Swapping residues in a nanobody against a tick NTF2-related export protein

The target is the NTF2-related export protein of Rhipicephalus, a genus of ticks; the sequence used may be just one domain of it.

Target sequence: MAGLRGPDARFHQQADQATKAGEDFARLFYDTLEKRRHLLGNFFLDTANLVWNGNPYCTKEAIGRFYESLPACQTDVICADAQPFRGEFVQGQTAIHVVVAGQIKFSGKRWVPYTESFVLTAQDNVWKIAVDTFRFQEPAPM

Starting nanobody: QVQLQESGGGLVQPGGSLRLSCAASGTRLSSFGLGWYRQAPGKERELVASIGFSGSAKYAESVEGRFTISRDNVKNTLYLQMNSLKPEDTAMYYCRDILLDSWGQGTQVTVSS

A model of the two together, with the target as the first chain:
Amino acid sequence: MAGLRGPDARFHQQADQATKAGEDFARLFYDTLEKRRHLLGNFFLDTANLVWNGNPYCTKEAIGRFYESLPACQTDVICADAQPFRGEFVQGQTAIHVVVAGQIKFSGKRWVPYTESFVLTAQDNVWKIAVDTFRFQEPAPM
Amino acid sequence: QVQLQESGGGLVQPGGSLRLSCAASGTRLSSFGLGWYRQAPGKERELVASIGFSGSAKYAESVEGRFTISRDNVKNTLYLQMNSLKPEDTAMYYCRDILLDSWGQGTQVTVSS
Repeated sequence: MAGLRGPDARFHQQADQATKAGEDFARLFYDTLEKRRHLLGNFFLDTANLVWNGNPYCTKEAIGRFYESLPACQTDVICADAQPFRGEFVQGQTAIHVVVAGQIKFSGKRWVPYTESFVLTAQDNVWKIAVDTFRFQEPAPM
Repeated sequence: QVQLQESGGGLVQPGGSLRLSCAASGTRLSSFGLGWYRQAPGKERELVASIGFSGSAKYAESVEGRFTISRDNVKNTLYLQMNSLKPEDTAMYYCRDILLDSWGQGTQVTVSS
């Protein structure tokens, strides 16, 4: 890693920024899911896709309605990793891949481990979710 | 809910300067999209400046070179430095956490000779 030049050095600086962004984004996402769920749809692009435990939802509106239909919950993020996509792979767009591992507890149910990944992109300095994939790591409590 | 409060507006002569502040209480301003908007009488609310996660800023063409958006994470505050003010900058100015769709109540800026 020491001695990197030009494009590689720039990628490593962007990777450090992406890690911070991913951790901060996950914290905000789950806080909103838990406490201000009616705002969660705003996190998604109009054209975003969600696959939630194998079930697909398209559009910001459908995703928002889906999240609002879920029971109240608590989350405990165990770790979050993030890295930027290289510009050559995403037509020069700013994009970050975030992977979260944690536990989730829906009201009246036990804690269940999950993984969730986000593809975030920025449009006009606003970061939004383009792709969201959620998966329970054990049989769903519901 | 995020509570945002603008301050720093007022009456100023053409060519003058003002610095607007937007303080958040109850939660932190997100890093994922913050902006200043303005609404002149009879006009639609328009974006004036935005700042993203990396600190990069974008400006409306009408204010570029004259206005500077910035944030102070320690003070949990968003700023708009407005220089070389013109009568057409007269408007109610609002801060917004764009991702959370949270707005302040606004602060009036009046540029008049």

The site on the target combines a helical face, including Ala21, Asp24, Leu28 and Phe43, with a loop at Asp124 and Asn125 that leads into a strand bearing Val126 and Trp127. Numbering is sequential along each chain and follows no antibody scheme. Nothing here is measured: every structure and outcome is a prediction.

The starting nanobody is the first running best. In CDR1, its Phe32 nestles among the target's Ala21, Asp24, Phe25, Leu28 and Trp127, and shares a backbone hydrogen bond with Trp127. Its CDR2 meets the target's loop and helix, while CDR3 lies against Val126 and Phe43. Each mutant is made from the running best and compared with it.

The first mutant swaps phenylalanine 32 to leucine, isoleucine 51 to glutamine and phenylalanine 53 to methionine, and is a much poorer predicted binder. It has no reliable pose. Losing the ring at 32, along with the one that rests on the target's Gln17, Lys20, Ala21 and Trp127, may leave too little surface in contact.

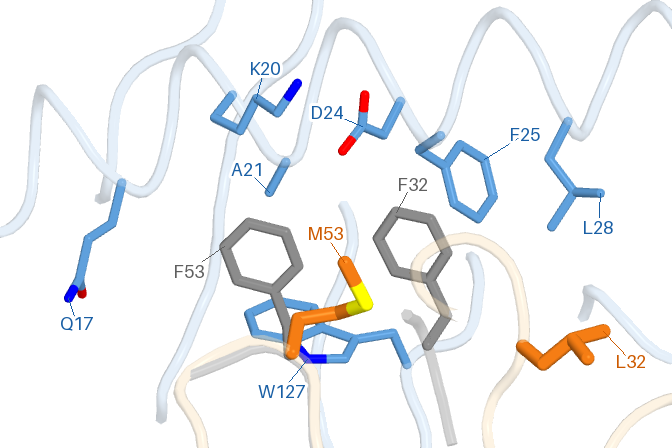
Leu32 and Met53 on the earlier design's pose near the target's Ala21, Phe25 and Trp127, with old side chains gray, new ones orange and target residues blue. Dashes in these pictures mark polar contacts in a single prediction; a bond that most other predictions lack is treated as absent in the text.

Swapping glycine 52 to asparagine, serine 54 to phenylalanine and lysine 58 to glutamate gives a better predicted binder. Asn52 hydrogen-bonds to the target's Asn125 and touches Trp127. Phe54 covers the target's Gln17, Ile96 and Trp127, where serine made no lasting contact, and Phe53 trades Trp127 for Asp24. Glu58 gives up lysine's salt bridge to the target's Asp124 and leans on Asn125. The added contacts seem to outweigh that loss, and all three swaps enter the running best.

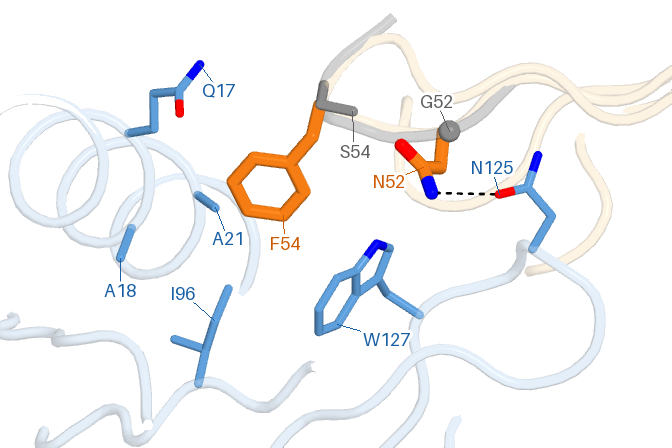
Phe54 and Asn52 with the target's Gln17, Ile96, Asn125 and Trp127.

Next come serine 50 to tyrosine, isoleucine 98 to asparagine and leucine 99 to tryptophan, making a far poorer predicted binder. No dependable pose emerges. Ser50 hydrogen-bonds to the target's Asn125 and Leu99 fits against Phe43 and Lys128, so large rings may crowd both places. Asparagine also offers a less greasy partner for the target's Val126.

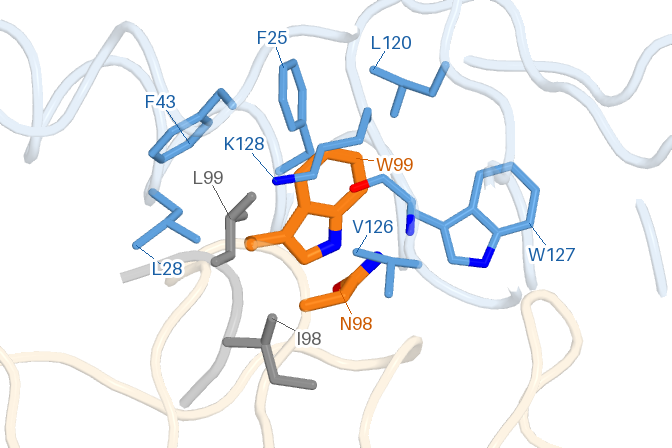
Trp99 and Asn98 with the target's Phe43, Val126 and Lys128.

With serine 50 to lysine, phenylalanine 53 to histidine and serine 56 to threonine, the mutant is a much poorer predicted binder. Lys50 reaches the backbone of the target's Asp124 but abandons serine's bonds to Asn125, and the smaller His53 loses touch with Lys20. Thr56 keeps its backbone bond to Asn125, so the other swaps are likelier causes.

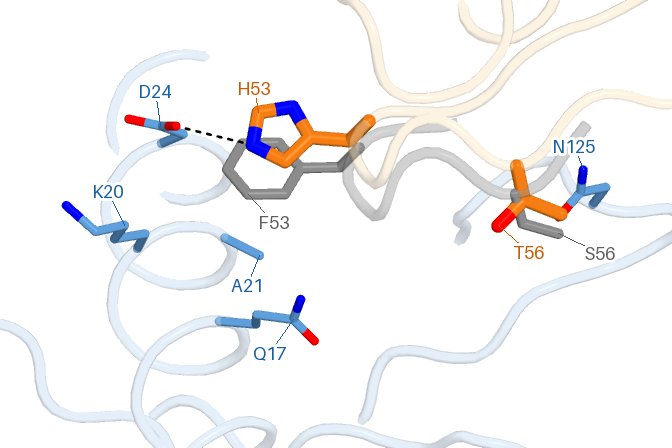
His53 and Thr56 with the target's Lys20, Ala21, Asp24 and Asn125.

Glycine 33 to phenylalanine and isoleucine 51 to threonine yield a far poorer predicted binder, with no trustworthy pose. Both original residues only graze the target's Asn125, and Gly33 also brushes Val126. Glycine has no side chain, so there may be no room for a ring here.

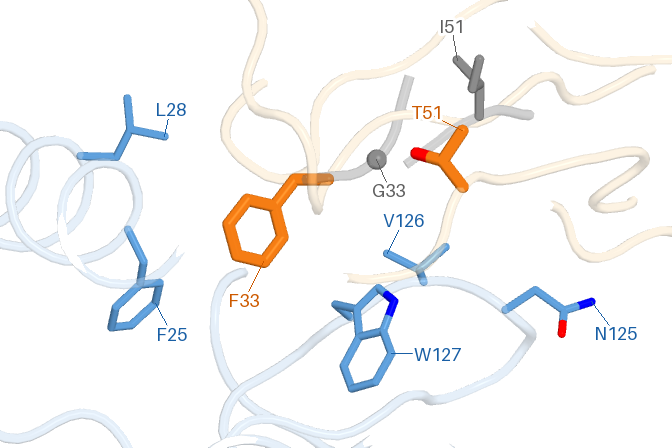
Phe33 and Thr51 with the target's Asn125, Val126 and Trp127.

Phenylalanine 53 to tyrosine, paired with serine 56 to threonine, produces a better predicted binder. Tyr53 preserves the ring's contacts with the target's Lys20, Ala21 and Asp24, and adds hydrogen bonds to Asp24 and the backbone of Lys20. A ring tipped with a hydroxyl plausibly suits this partly polar helix face. Thr56 keeps the backbone bond to the target's Asn125, while Leu100 slips off Leu28. Both swaps join the running best.

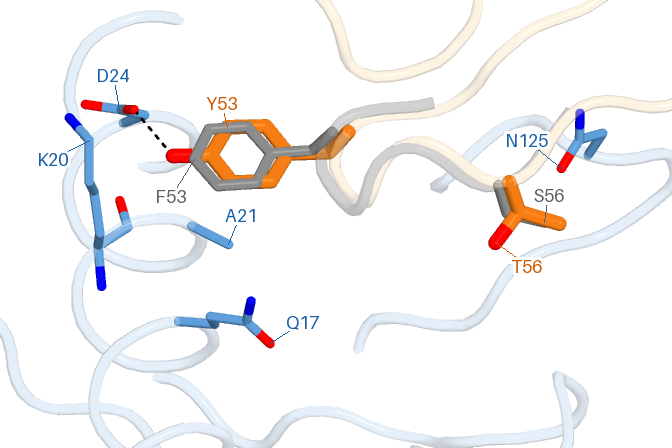
Tyr53 and Thr56 with the target's Lys20, Asp24 and Asn125.

The mutant with tyrosine 53 to aspartate and phenylalanine 54 to methionine is a much poorer predicted binder. Its pose is uncertain. Aspartate would put a negative charge beside the target's Asp24, and flexible methionine may not replace the flat ring lying against Gln17, Ala21, Phe89, Ile96 and Trp127.

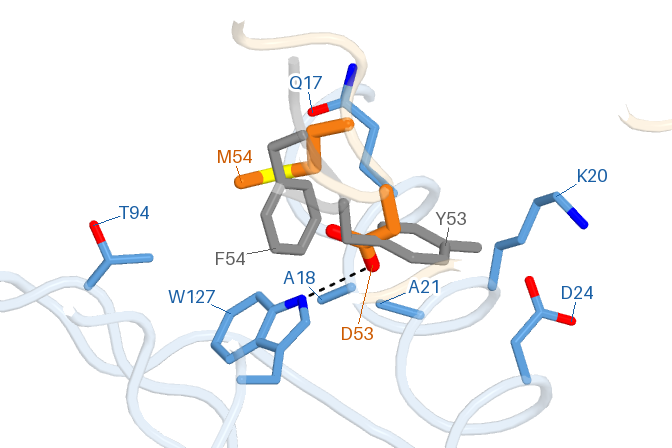
Met54 and Asp53 with the target's Gln17, Ala21, Asp24 and Trp127.

Isoleucine 51 to valine, asparagine 52 to isoleucine and leucine 100 to glutamate also make a far poorer predicted binder. No convincing pose is found. Isoleucine cannot supply Asn52's side-chain hydrogen bonding toward the target's Asn125, and charged glutamate seems an awkward substitute for leucine against Phe43.

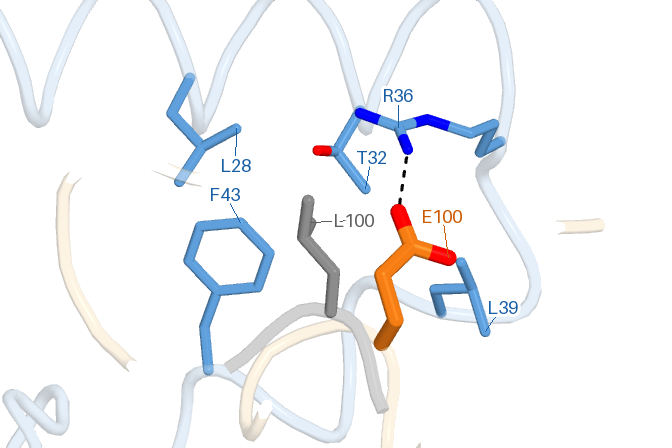
Glu100 with the target's Leu28, Leu39 and Phe43.

Swapping tyrosine 53 to glutamine and leucine 99 to isoleucine leaves a much poorer predicted binder. Gln53 touches only the target's Ala21 and loses tyrosine's hydrogen bonds, suggesting that polarity alone is not enough. Ile99 still meets the target's Phe43 and Lys128 and adds Val126, and Leu100 regains Leu28. However, positions 98 and 99 lose their backbone bonds to the target's Asn42, perhaps because branching close to the backbone shifts CDR3.

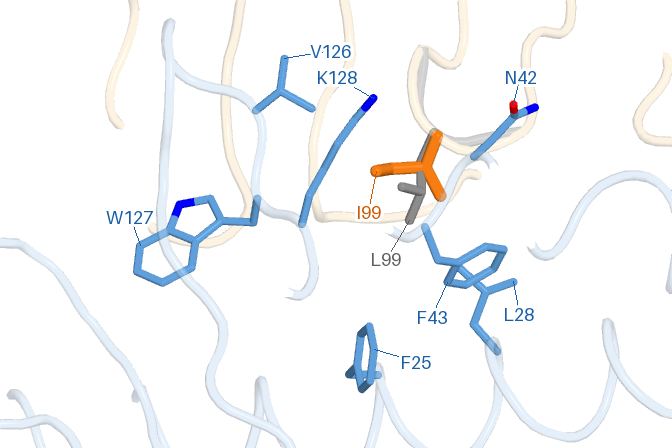
Ile99 with the target's Asn42, Phe43, Val126 and Lys128.

Asparagine 52 to threonine, tyrosine 53 to glutamate and glutamate 58 to leucine give a far poorer predicted binder, lacking a reliable pose. Two of the replaced residues touch the target's Asn125, which shorter threonine may struggle to reach. Glu53 again trades the ring for an acid that Asp24 could repel.

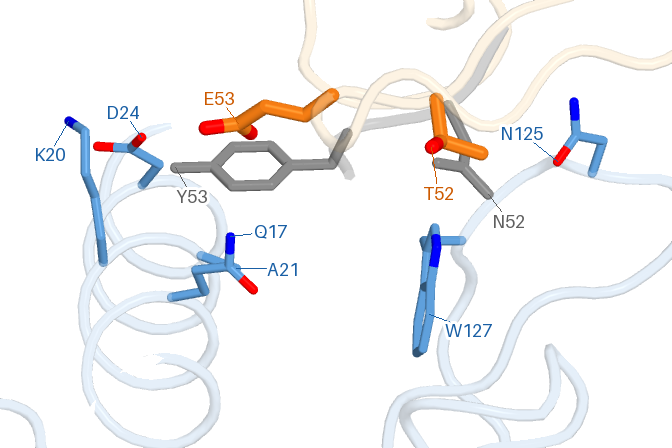
Glu53 and Thr52 on the earlier design's pose, with the target's Lys20, Asp24 and Asn125.

Combining phenylalanine 32 to tyrosine, asparagine 52 to glutamine and phenylalanine 54 to leucine results in a much poorer predicted binder. The pose is again unresolved. These swaps look conservative, but every replaced residue touches the target's Trp127, where small changes of shape may add up.

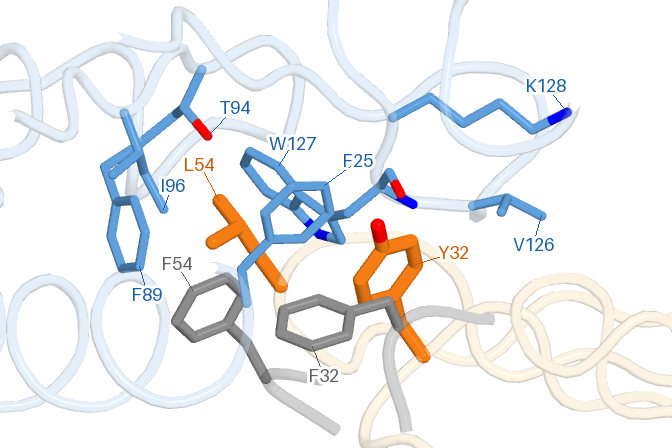
Tyr32 and Leu54 on the earlier design's pose, with the target's Phe25, Ile96 and Trp127.

With serine 30 to glycine, phenylalanine 32 to tyrosine and isoleucine 51 to leucine, the result is a far poorer predicted binder. Positions 30 and 51 remain marginal, but Tyr32 leaves the target's helix, touches only Val126 and Trp127, and loses the backbone bond to Trp127. Ser50 and Asn52 lose their bonds to the target's Asn125. New contacts, including Ser31 to the target's Asp24 and Gly33 to Asn125, do not compensate. The hydroxyl probably fits badly in this largely hydrophobic pocket.

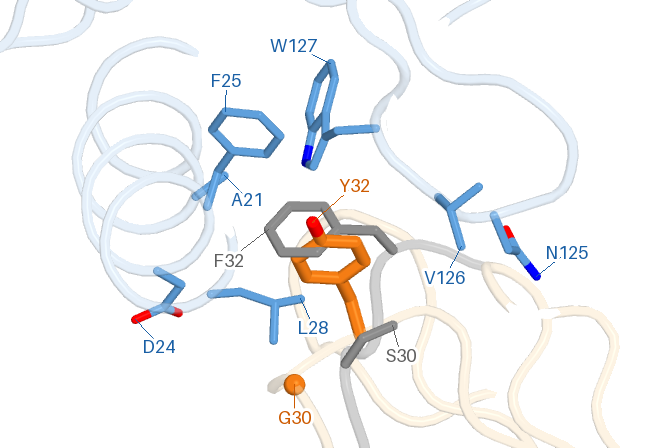
Tyr32 and Gly30 with the target's Phe25, Leu28, Val126 and Trp127.

Asparagine 52 to serine and tyrosine 53 to glycine make a much poorer predicted binder, without a credible pose. Shrinking both side chains likely weakens the hold on the target's Asn125 and on its helix at once.

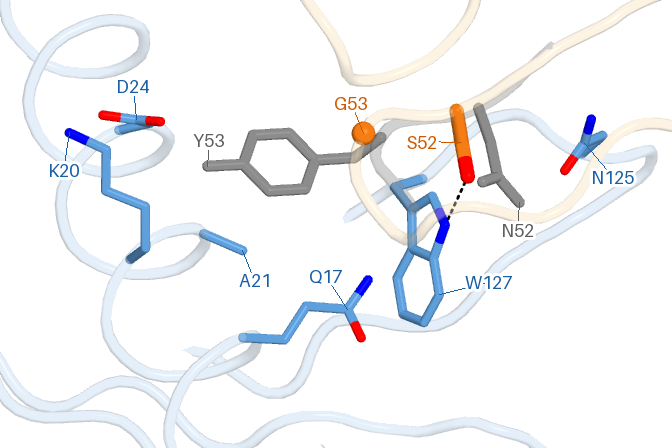
Gly53 and Ser52 with the target's Lys20, Asp24, Asn125 and Trp127.

Isoleucine 51 to histidine with phenylalanine 54 to tryptophan gives a poorer predicted binder. His51 makes no lasting contact, and Trp54 keeps phenylalanine's partners except the target's Phe89. Meanwhile Phe32 slides toward the target's Val126, losing Ala21, Leu28 and its backbone bond to Trp127. Despite new CDR1 contacts with the target's Arg36 and Asp24, either swap may have nudged the nanobody out of place.

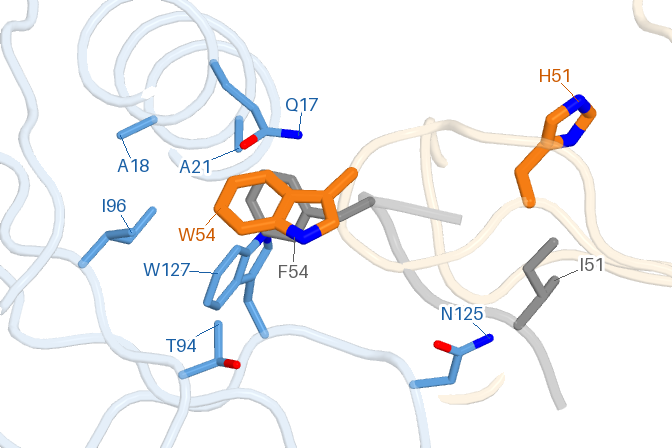
Trp54 and His51 with the target's Gln17, Ile96, Asn125 and Trp127.

Serine 50 to asparagine, glutamate 58 to alanine and aspartate 101 to serine produce a far poorer predicted binder. No pose is dependable. Asp101 only skims the target's Asn42, so disturbing the two residues that meet Asn125 is the likelier explanation.

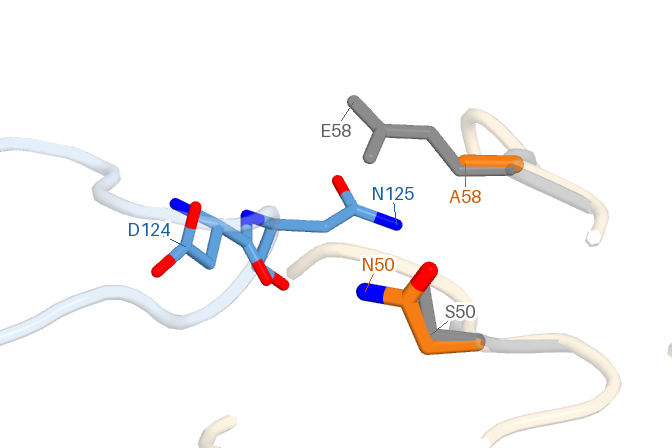
Asn50 and Ala58 on the earlier design's pose, with the target's Asp124 and Asn125.

The mutant carrying phenylalanine 32 to leucine, asparagine 52 to arginine and leucine 99 to isoleucine is a much poorer predicted binder. It has no settled pose. Each CDR has a contact residue altered, and leucine may underfill the pocket beside the target's Phe25 while arginine crowds Asn125.

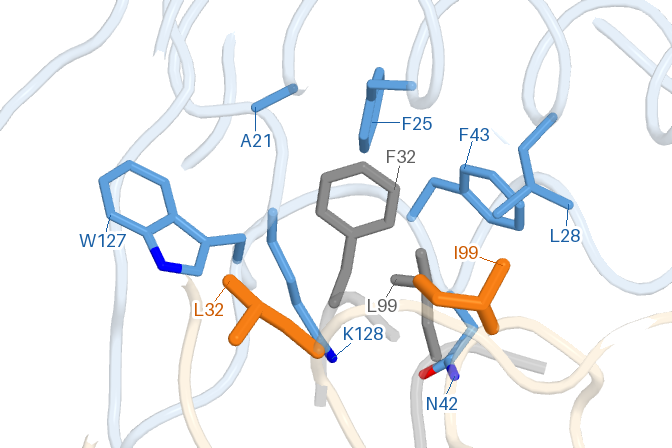
Leu32 and Ile99 on the earlier design's pose, with the target's Phe25, Phe43 and Trp127.

Serine 30 to aspartate, glycine 33 to alanine and asparagine 52 to arginine likewise give a far poorer predicted binder, its pose unclear. Ser30 only brushes the target's Leu28, but the other swaps both add bulk beside Asn125, where space may be tight.

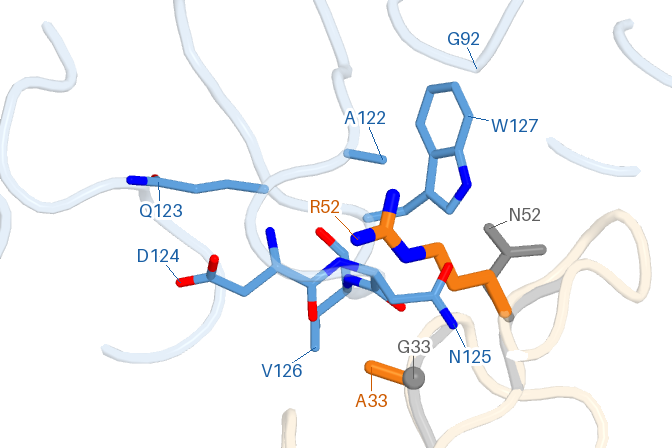
Arg52 and Ala33 on the earlier design's pose, with the target's Asp124, Asn125 and Val126.

Swapping serine 31 to arginine, glycine 55 to aspartate and isoleucine 98 to arginine yields a better predicted binder. Arg31 forms a salt bridge with the target's Asp24, where serine had no steady partner. Arg98 keeps isoleucine's contact with the target's Val126 and its backbone bond to Asn42, and adds a hydrogen bond to the backbone of Asp124. Arginine's long stem and polar tip seem to serve both needs. Leu99 also gains the target's Val126, while Asp55, like glycine, has no steady contact. All three swaps enter the running best.

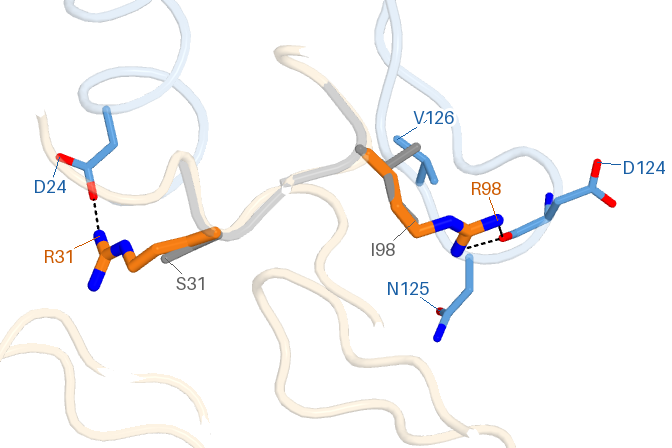
Arg98 and Arg31 with the target's Asp24, Asp124 and Val126.

That mutant is the best overall, a far better predicted binder than the start, with a confidently modelled interface. It carries Arg31, Asn52, Tyr53, Phe54, Asp55, Thr56, Glu58 and Arg98. No swap is tested alone, so individual roles remain inferences.

Final nanobody: QVQLQESGGGLVQPGGSLRLSCAASGTRLSRFGLGWYRQAPGKERELVASINYFDTAEYAESVEGRFTISRDNVKNTLYLQMNSLKPEDTAMYYCRDRLLDSWGQGTQVTVSS

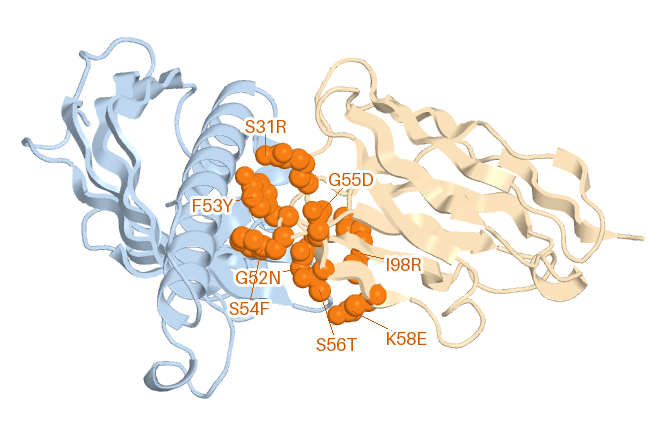
The whole final complex, with the target pale blue, the nanobody pale orange and side chains that differ from the start as orange spheres.

Against this target, the predictions favor phenylalanine at nanobody positions 32 and 54, both against the target's Trp127, and tyrosine at 53 for packing and hydrogen bonding along the helix. They favor compact polar residues, Ser50, Asn52 and Thr56, around the target's Asn125. Leucines at 99 and 100 suit the target's Phe43, and arginines at 31 and 98 reach its Asp24 and the backbone of Asp124. They disfavor mutants that add a hydroxyl at 32, remove the ring at 32, 53 or 54, enlarge 33 or 50, replace Asn52, or put an acid at 53 or 100.